# Antibody Fv variants against a helix-turn-helix protein

The target is a helix-turn-helix type 11 domain-containing protein: MTIKPSKTQTSFLRRLLVAYLIDNDFNTVPKIIDATGMPRRTAQDTIKALHEIEVKIEQSARGEYRITDWGAVNKDWVKNNLRHVCEVLSYLNVEI

The starting heavy chain (HC) and light chain (LC), each numbered sequentially, are: VH: QVQLQESGPGLVKPSETLSLTCTVSGFTGPYALSHWVRQAPGKGLEWLGVITKSGSAKYNTPFTSRLTISVDTSKNQFSLKLSSVTAADTAVYYCARNDEGVIAHWGQGTLVTVSS VL: EIVLTQSPDFQSVTPKEKVTITCRASQSVDNDLHWYQQKPDQSPKLLIKHATELLSGIPSRFSGSGSGTDFTLTINSLEAEDAATYYCQQDTGWPVTFGQGTKLEIK

This is the structural model for those sequences.
């Protein structure tokens, strides 16, 4: 049986995904959209919400983001589970 | 200076597979999403699906059982196969590509007629 | 699926007049609404992205407005070359959808 993911699960996984993309040169909203097919507002809102999981970012004058503090997030887990995360979110699969 | 060009047969028999290729030229930079869109004669635009540089694809719901989109990054090409065609699949087929997250570059389109 | 409904379907217009085309979405698309122009036997051409951002090289007589569900494309002082079919398009959710089109003809 397939269980539909909860909003809590999708919100958390989306934040992990967006943080990982920013750290791997998909560091603007258009690049995140092109990597995943995620809606523009979803990408913008997820970037704004990274602080809620203690991931800190900065934005340059050119609109490029970078991660300044990963907090408690395990980057290696995200890297190793990227396909799973994209599948749960029903996005396009990202390969870096 | 991005250019897209569709290629493939303009006539396909009913029940057979429609196959098209889009060649992308004149562009360097971040690899963007590539789309197929069609337009039946005298009708509006219909989005068929999308593919990433890595080959991940999504399809419009009516086409999920018949449509395959694939990519060959070494040739700067992406392609479409639509199986089990009928006269309802007669249309101009466009390939298109994102720029800054929005569909912005279009091929000139190729008419595919499905007829016995 | 997000349905985009354009109004009117067809309009015959005198040069120099102001033209307004509307697009209504069945649910909010925020500002993920784009406008295309398609002349006979040509591919679509992107005019406006994100509801209001005019693309480089597009005449300033074109403008877009709206957000959420109600959007407008305006052509101030119509030119003969503007005779075309205009489509709105959303990409806030899958599938990508287009409006049914608005055909403008010159009187």
């Amino acid at each position: 049986m397939t269980i539909k993911p909860s909003k809590t699960q999708t919100s958390f996984l989306r934040r992990l995904l967006v943080a990982y993309l920013i750290d791997n040169d998909f560091n603007t909203v258009p690049k995140i959209i092109d990597a995943t097919g995620m809606p523009r507002r979803t990408a913008q809102d997820t970037i704004k919400a990274l602080h809620e999981i203690e991931v800190k970012i900065e934005q340059s004058a050119r609109g490029e983001y970078r991660i300044t503090d990963w907090g408690a997030v395990n980057k290696d887990w995200v890297k190793n589970n990227l396909r799973h995360v994209c599948e749960v979110l029903s996005y396009l699969n990202v390969e870096i | 200076q991005v250019q897209l060009q569709e290629s493939g047969p303009g006539l396909v028999k009913p029940s057979e597979t429609l196959s098209l290729t889009c060649t992308v030229s004149g562009f360097t930079g971040p690899y963007a999403l590539s789309h197929w869109v069609r337009q039946a004669p005298g009708k509006g635009l219909e989005w068929l699906g999308v593919i990433t540089k890595s080959g991940s694809a999504k399809y419009n719901t009516p086409f999920t059982s018949r449509l395959t989109i694939s990519v060959d990054t070494s040739k700067n090409q992406f392609s479409l196969k639509l199986s089990s065609v009928t006269a309802a699949d007669t249309a101009v087929y466009y390939c298109a590509r994102n720029d800054e997250g929005v569909i912005a570059h279009w091929g000139q389109g190729t008419l595919v007629t499905v007829s016995s | 699926e997000i349905v985009l409904t354009q109004s009117p379907d067809f309009q015959s217009v005198t040069p120099k007049e102001k033209v307004t085309i509307t697009c209504r979405a069945s649910q909010s698309v925020d500002n993920d609404l784009h406008w295309y122009q398609q002349k006979p036997d040509q591919s679509p051409k992107l005019l406006i992205k994100h509801a209001t951002e005019l693309l480089s090289g597009i005449p300033s007589r074109f403008s877009g407005s709206g957000s959420g569900t109600d959007f407008t494309l305006t052509i101030n002082s119509l030119e003969a070359e503007d005779a075309a079919t205009y489509y709105c398009q959303q990409d806030t959710g899958w599938p990508v959808t287009f409006g049914q089109g608005t055909k403008l003809e010159i009187k």

All structures are computed, and every outcome comes from a predicted interface score rather than a measurement.

## 1. LC N31→D and LC V96→Y

In the starting design, LC N31 hydrogen-bonds to target R40, and LC V96 has no stable target contact. With both edits, the design is far more likely to bind, by the model, and becomes the incumbent.

LC D31 forms salt bridges with target R40 and R41, while LC Y96 only grazes target G37. LC W94 gains packing on target L92, and HC K58 loses its hydrogen bond to the target S90 backbone. Placing an acid beside adjacent arginines plausibly helps, although this round isolates neither edit.

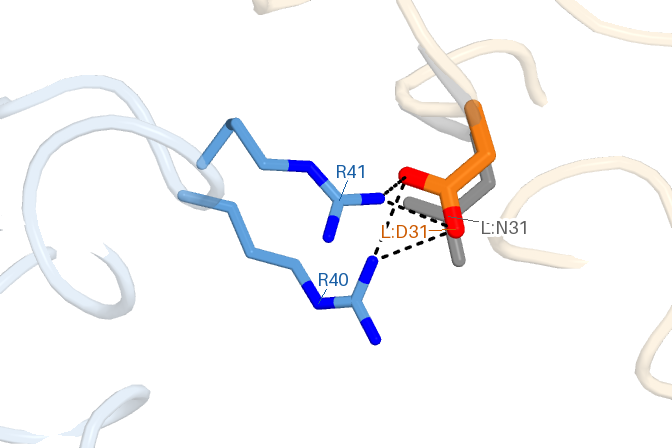
LC N31→D is shown with target R40 and R41, with the old side chain gray, the new one orange and target residues blue. Each close-up shows one of several predicted models, with close polar atoms joined by dashes; the text goes by what most predictions agree on, which may be fewer bonds.

## 2. HC S56→H and LC H50→Q

HC S56 lies against target loop residues L92 and N93 and hydrogen-bonds to the latter's backbone; LC H50 rests on target R40. The variant is far inferior by the score and is dropped.

LC Q50 still contacts target R40. HC H56 hydrogen-bonds to target N93 and E95 but gives up the backbone bond and the packing on L92. Serine may fit this loop better than a ring, though either edit could be responsible.

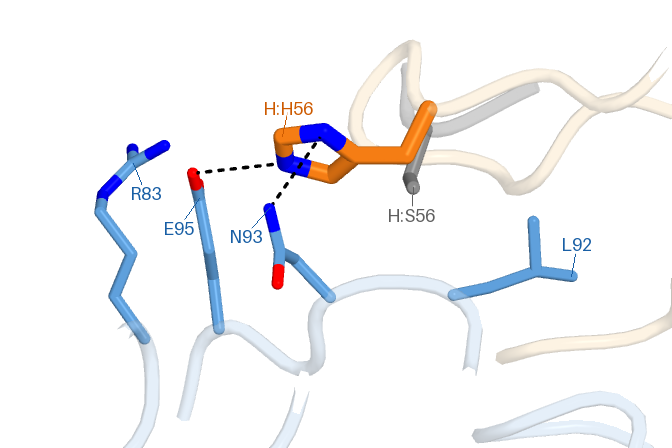
HC S56→H is shown with target R83, L92, N93 and E95.

## 3. HC Y31→V and LC D31→R

HC Y31 packs against target F26, and LC D31 pairs with target R40 and R41. By the model, this variant is less likely to bind, so the incumbent stays.

HC V31 loses target F26 and only brushes D34. LC R31 hardly meets target R40, although LC D30 picks up a salt bridge to target R41. Lost aromatic packing and repulsion between arginines are both plausible costs.

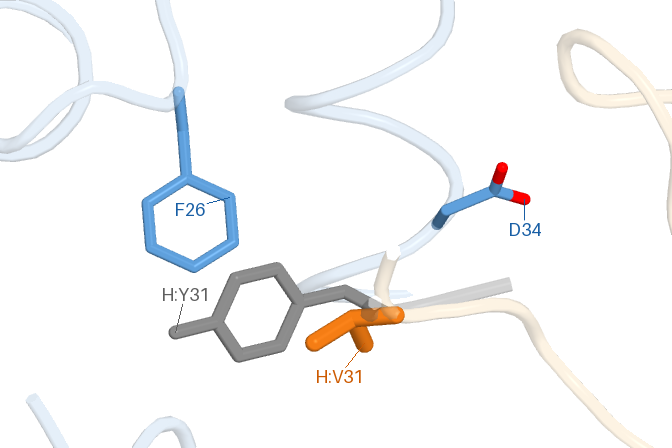
HC Y31→V appears with target F26 and D34.

## 4. LC D91→Q

LC D91 has no consistent contact with the target. Glutamine is superior by the score and joins the incumbent.

LC Q91 lightly touches target I33 and P39. New hydrogen bonds run from LC D32 to the target R40 backbone and from LC W94 to the target S90 backbone. The benefit may be indirect, with removal of a charge letting nearby residues settle against the target.

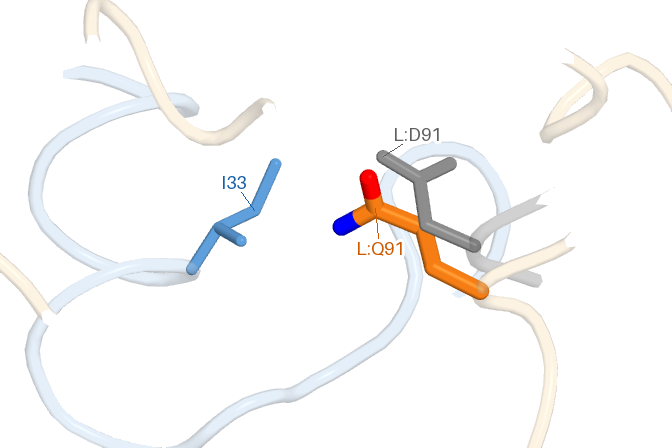
LC D91→Q is drawn with target I33.

## 5. LC D30→Y and LC D31→G

LC D30 rests against target R41, while LC D31 forms salt bridges with target R40 and R41. The score ranks this pair as inferior, and neither edit is kept.

LC Y30 still packs on target R41, but LC G31 makes no lasting contact. LC D32 loses its bond to the target R40 backbone, and the HC G101 backbone gains one to target D34. The missing salt bridges are a likely cause, though the tyrosine may contribute.

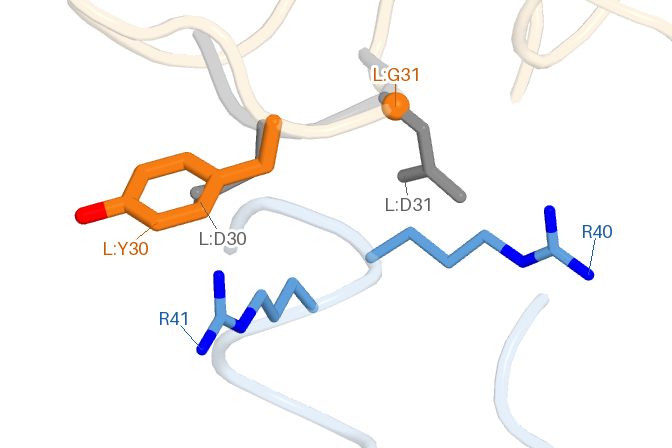
LC D30→Y and LC D31→G appear with target R40 and R41.

## 6. HC G101→A

HC G101 just reaches the target's helical residues P30, I33 and D34. With alanine, the design is about as likely to bind, by the model, and glycine stays.

HC A101 packs against target P30 and I33, and HC Y31 gains a hydrogen bond to target D25. However, HC V50 no longer rests on target L92, so gains and losses may cancel.

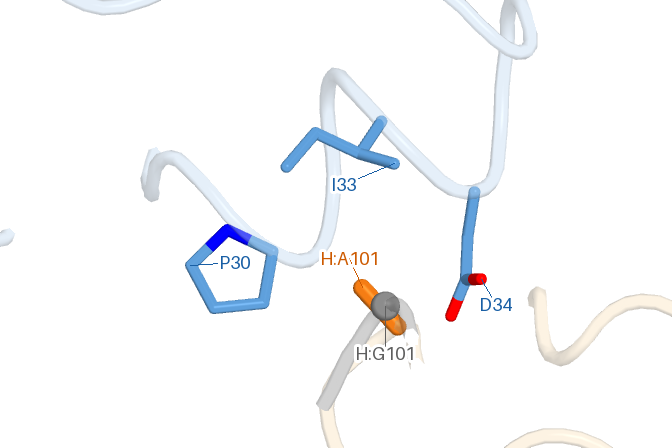
HC G101→A is shown with target P30, I33 and D34.

## 7. HC G101→V

Valine replaces the same glycine at the edge of target P30, I33 and D34. The result is far inferior by the score and is discarded.

HC V101 packs on target P30 and I33, and its backbone hydrogen-bonds to D34. Elsewhere, HC V50 loses target L92, HC E100 loses target P30, and LC D32 loses its bond to the target R40 backbone. The branched side chain probably makes room for itself by displacing its surroundings.

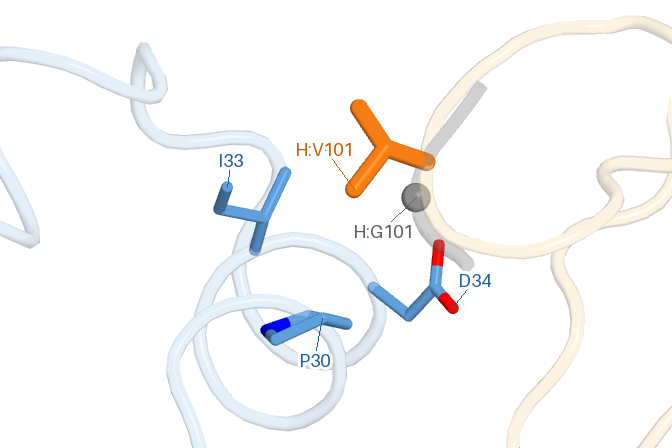
HC G101→V is shown with target P30, I33 and D34.

## 8. HC G101→R

This round swaps the glycine skimming target P30, I33 and D34 for a long, charged residue. The model finds the variant far less likely to bind, and the incumbent stands.

The complex cannot be placed reliably, so no new contacts can be assigned. Crowding would fit the series, in which alanine is tolerated and larger residues are not.

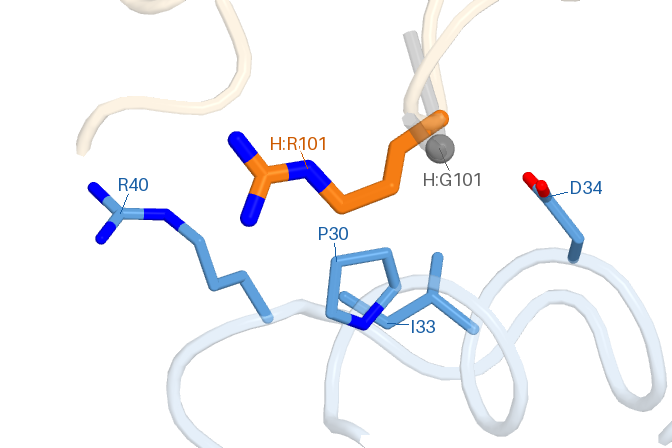
HC G101→R is drawn with target P30, I33, D34 and R40.

## 9. HC L33→N

HC L33 lies against both target D34 and L92. Asparagine is inferior by the score, so leucine remains.

HC N33 stays on target D34 and hydrogen-bonds to its backbone, but both this position and HC V50 lose target L92. The polar bond apparently does not repay the lost hydrophobic packing.

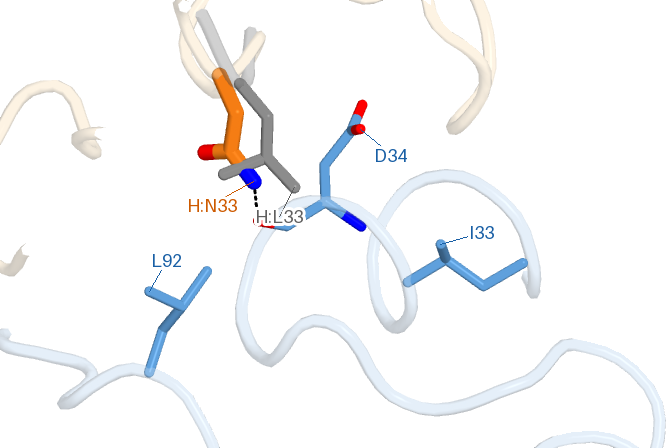
HC L33→N appears with target I33, D34 and L92.

## 10. HC G29→Y

HC G29 has no regular partner on the target. With tyrosine, the design is more likely to bind, by the model, and becomes the incumbent.

HC Y29 packs against target K31 and D34, and the HC L33 backbone gains a hydrogen bond to target D34. The ring likely helps by covering helix surface that glycine cannot reach.

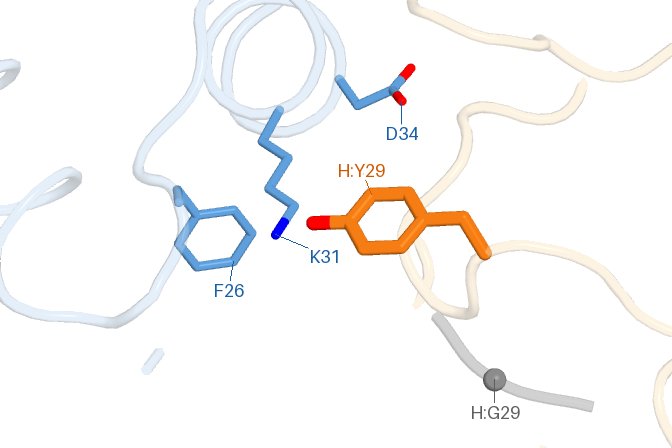
HC G29→Y is shown with target F26, K31 and D34, with the old binder superimposed on the new pose.

## 11. LC E53→S

LC E53 forms a salt bridge with target R40. The variant is roughly level by the score and is not adopted.

LC S53 has no persistent target contact. The bridge seems dispensable, perhaps because LC D31 already pairs with the same arginine.

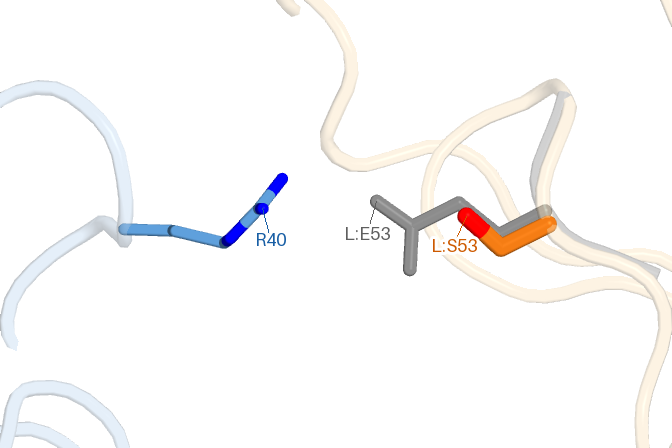
LC E53→S is drawn with target R40.

## 12. LC W94→F

LC W94 contacts target G37 and L92 and hydrogen-bonds to the target S90 backbone. The modelled likelihood of binding hardly changes, and tryptophan is retained.

LC F94 keeps the packing without the hydrogen bond, suggesting that aromatic surface is what matters here.

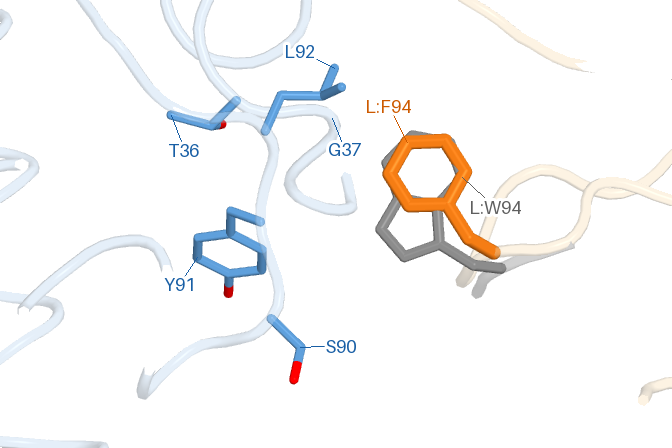
LC W94→F appears with target G37, S90, L92 and neighboring residues.

## 13. HC Y29→N and HC A57→T

HC Y29 covers target K31 and D34, while HC A57 grazes target L92. Together, the edits are inferior by the score and are set aside.

HC T57 touches target L92 just as lightly. HC N29 retains only faint contact with target D34, and the HC L33 backbone bond to that residue disappears. Losing the ring is the likelier cause, though it is not isolated.

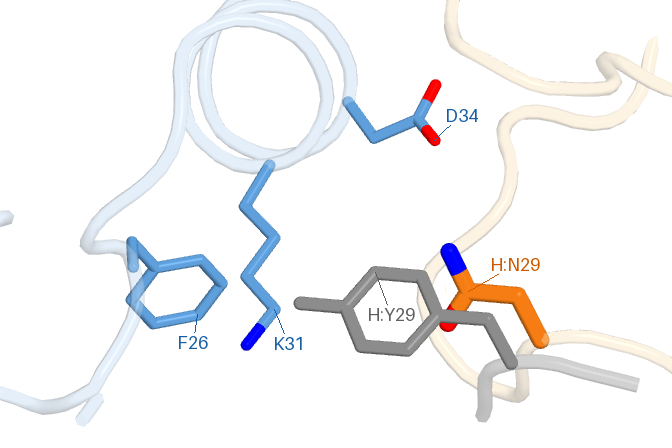
HC Y29→N is shown with target F26, K31 and D34.

## 14. HC Y29→L and HC S56→R

HC Y29 rests on target K31 and D34; HC S56 contacts target N93 and hydrogen-bonds to its backbone. By the model, the variant is far less likely to bind, leaving the incumbent in place.

HC L29 makes no stable contact, and HC L33 loses its backbone bond to target D34. HC R56 keeps the packing on target N93 but not the hydrogen bond. Losses at both helix and loop may add up.

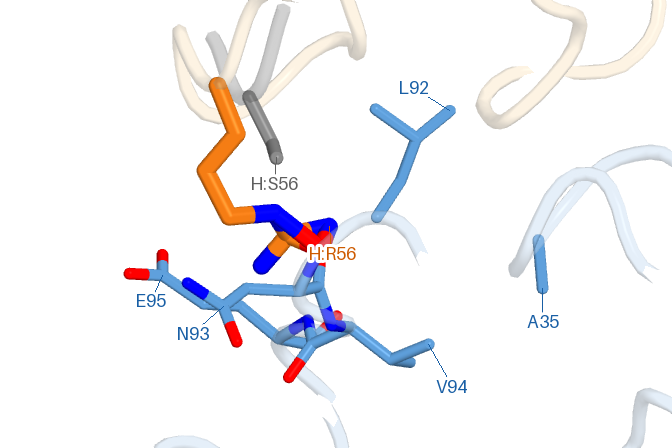
HC S56→R appears with target A35 and L92 through E95.

## 15. LC H50→W

LC H50 lies against target R40. Tryptophan is about equal by the score, so histidine stays.

LC W50 keeps that contact and also reaches target I33. The contacts do not explain why the extra packing brings no gain.

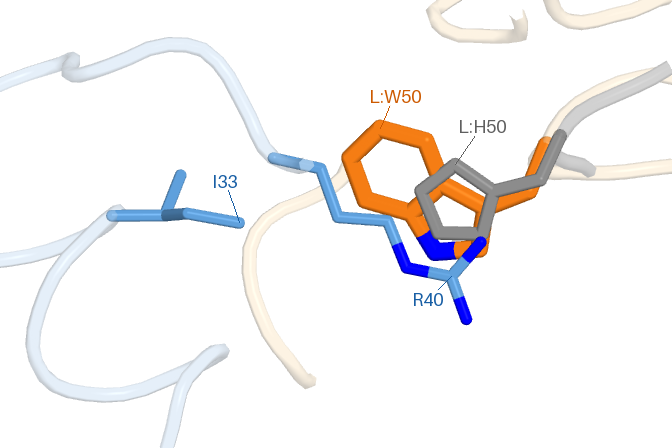
LC H50→W is drawn with target I33 and R40.

## 16. LC E53→L

Leucine replaces the glutamate paired with target R40. The model rates this design about as likely to bind as the incumbent, which is kept.

Like serine, LC L53 does not engage the target, again suggesting that this salt bridge contributes little.

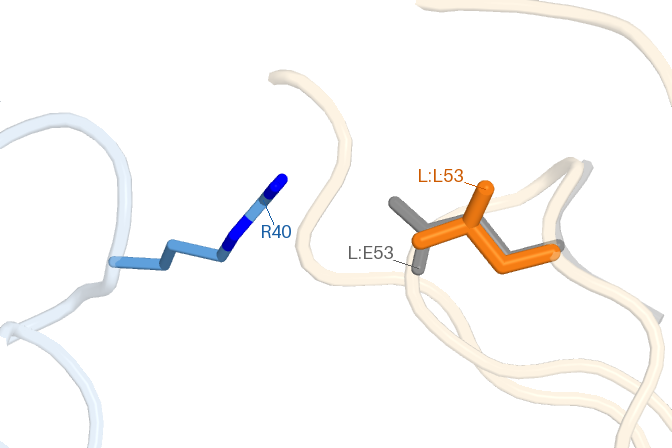
LC E53→L is shown with target R40.

## Final design and predicted preferences

The best design is the incumbent from round 10, carrying HC G29→Y, LC N31→D, LC D91→Q and LC V96→Y. It is far superior to the start by the score, and its interface is predicted with confidence.

Its sequence is: VH: QVQLQESGPGLVKPSETLSLTCTVSGFTYPYALSHWVRQAPGKGLEWLGVITKSGSAKYNTPFTSRLTISVDTSKNQFSLKLSSVTAADTAVYYCARNDEGVIAHWGQGTLVTVSS VL: EIVLTQSPDFQSVTPKEKVTITCRASQSVDDDLHWYQQKPDQSPKLLIKHATELLSGIPSRFSGSGSGTDFTLTINSLEAEDAATYYCQQQTGWPYTFGQGTKLEIK

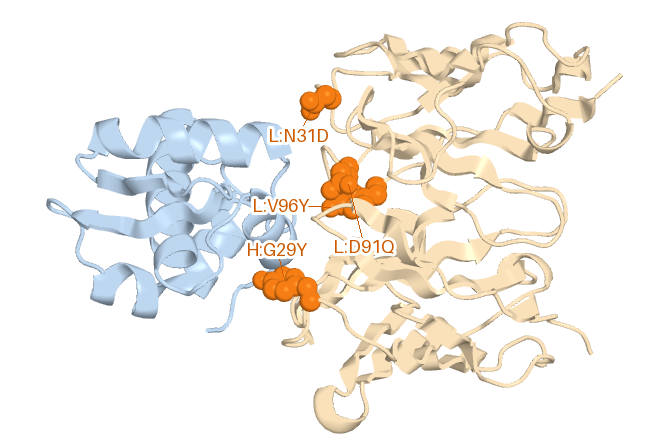
The final complex is shown with the target pale blue, the binder pale orange and side chains that differ from the start as orange spheres.

The predictions favor an acid at LC 31 facing target R40 and R41, tyrosine at HC 29 over target K31 and D34, and a hydrophobic HC 33 that reaches target L92. They also favor neutral glutamine over aspartate at LC 91, and a small serine at HC 56 bonded to the target N93 backbone. The evidence for LC 31 and HC 56 comes only from paired edits, and LC Y96 is never tested alone.

Either tryptophan or phenylalanine serves at LC 94 against target G37 and L92. LC 50 accepts tryptophan, and LC 53 can lose its charge. The predictions argue against residues larger than alanine at HC 101 and a polar replacement at HC 33. With less certainty, they also disfavor bulk at HC 56 and removing or reversing the charge at LC 31.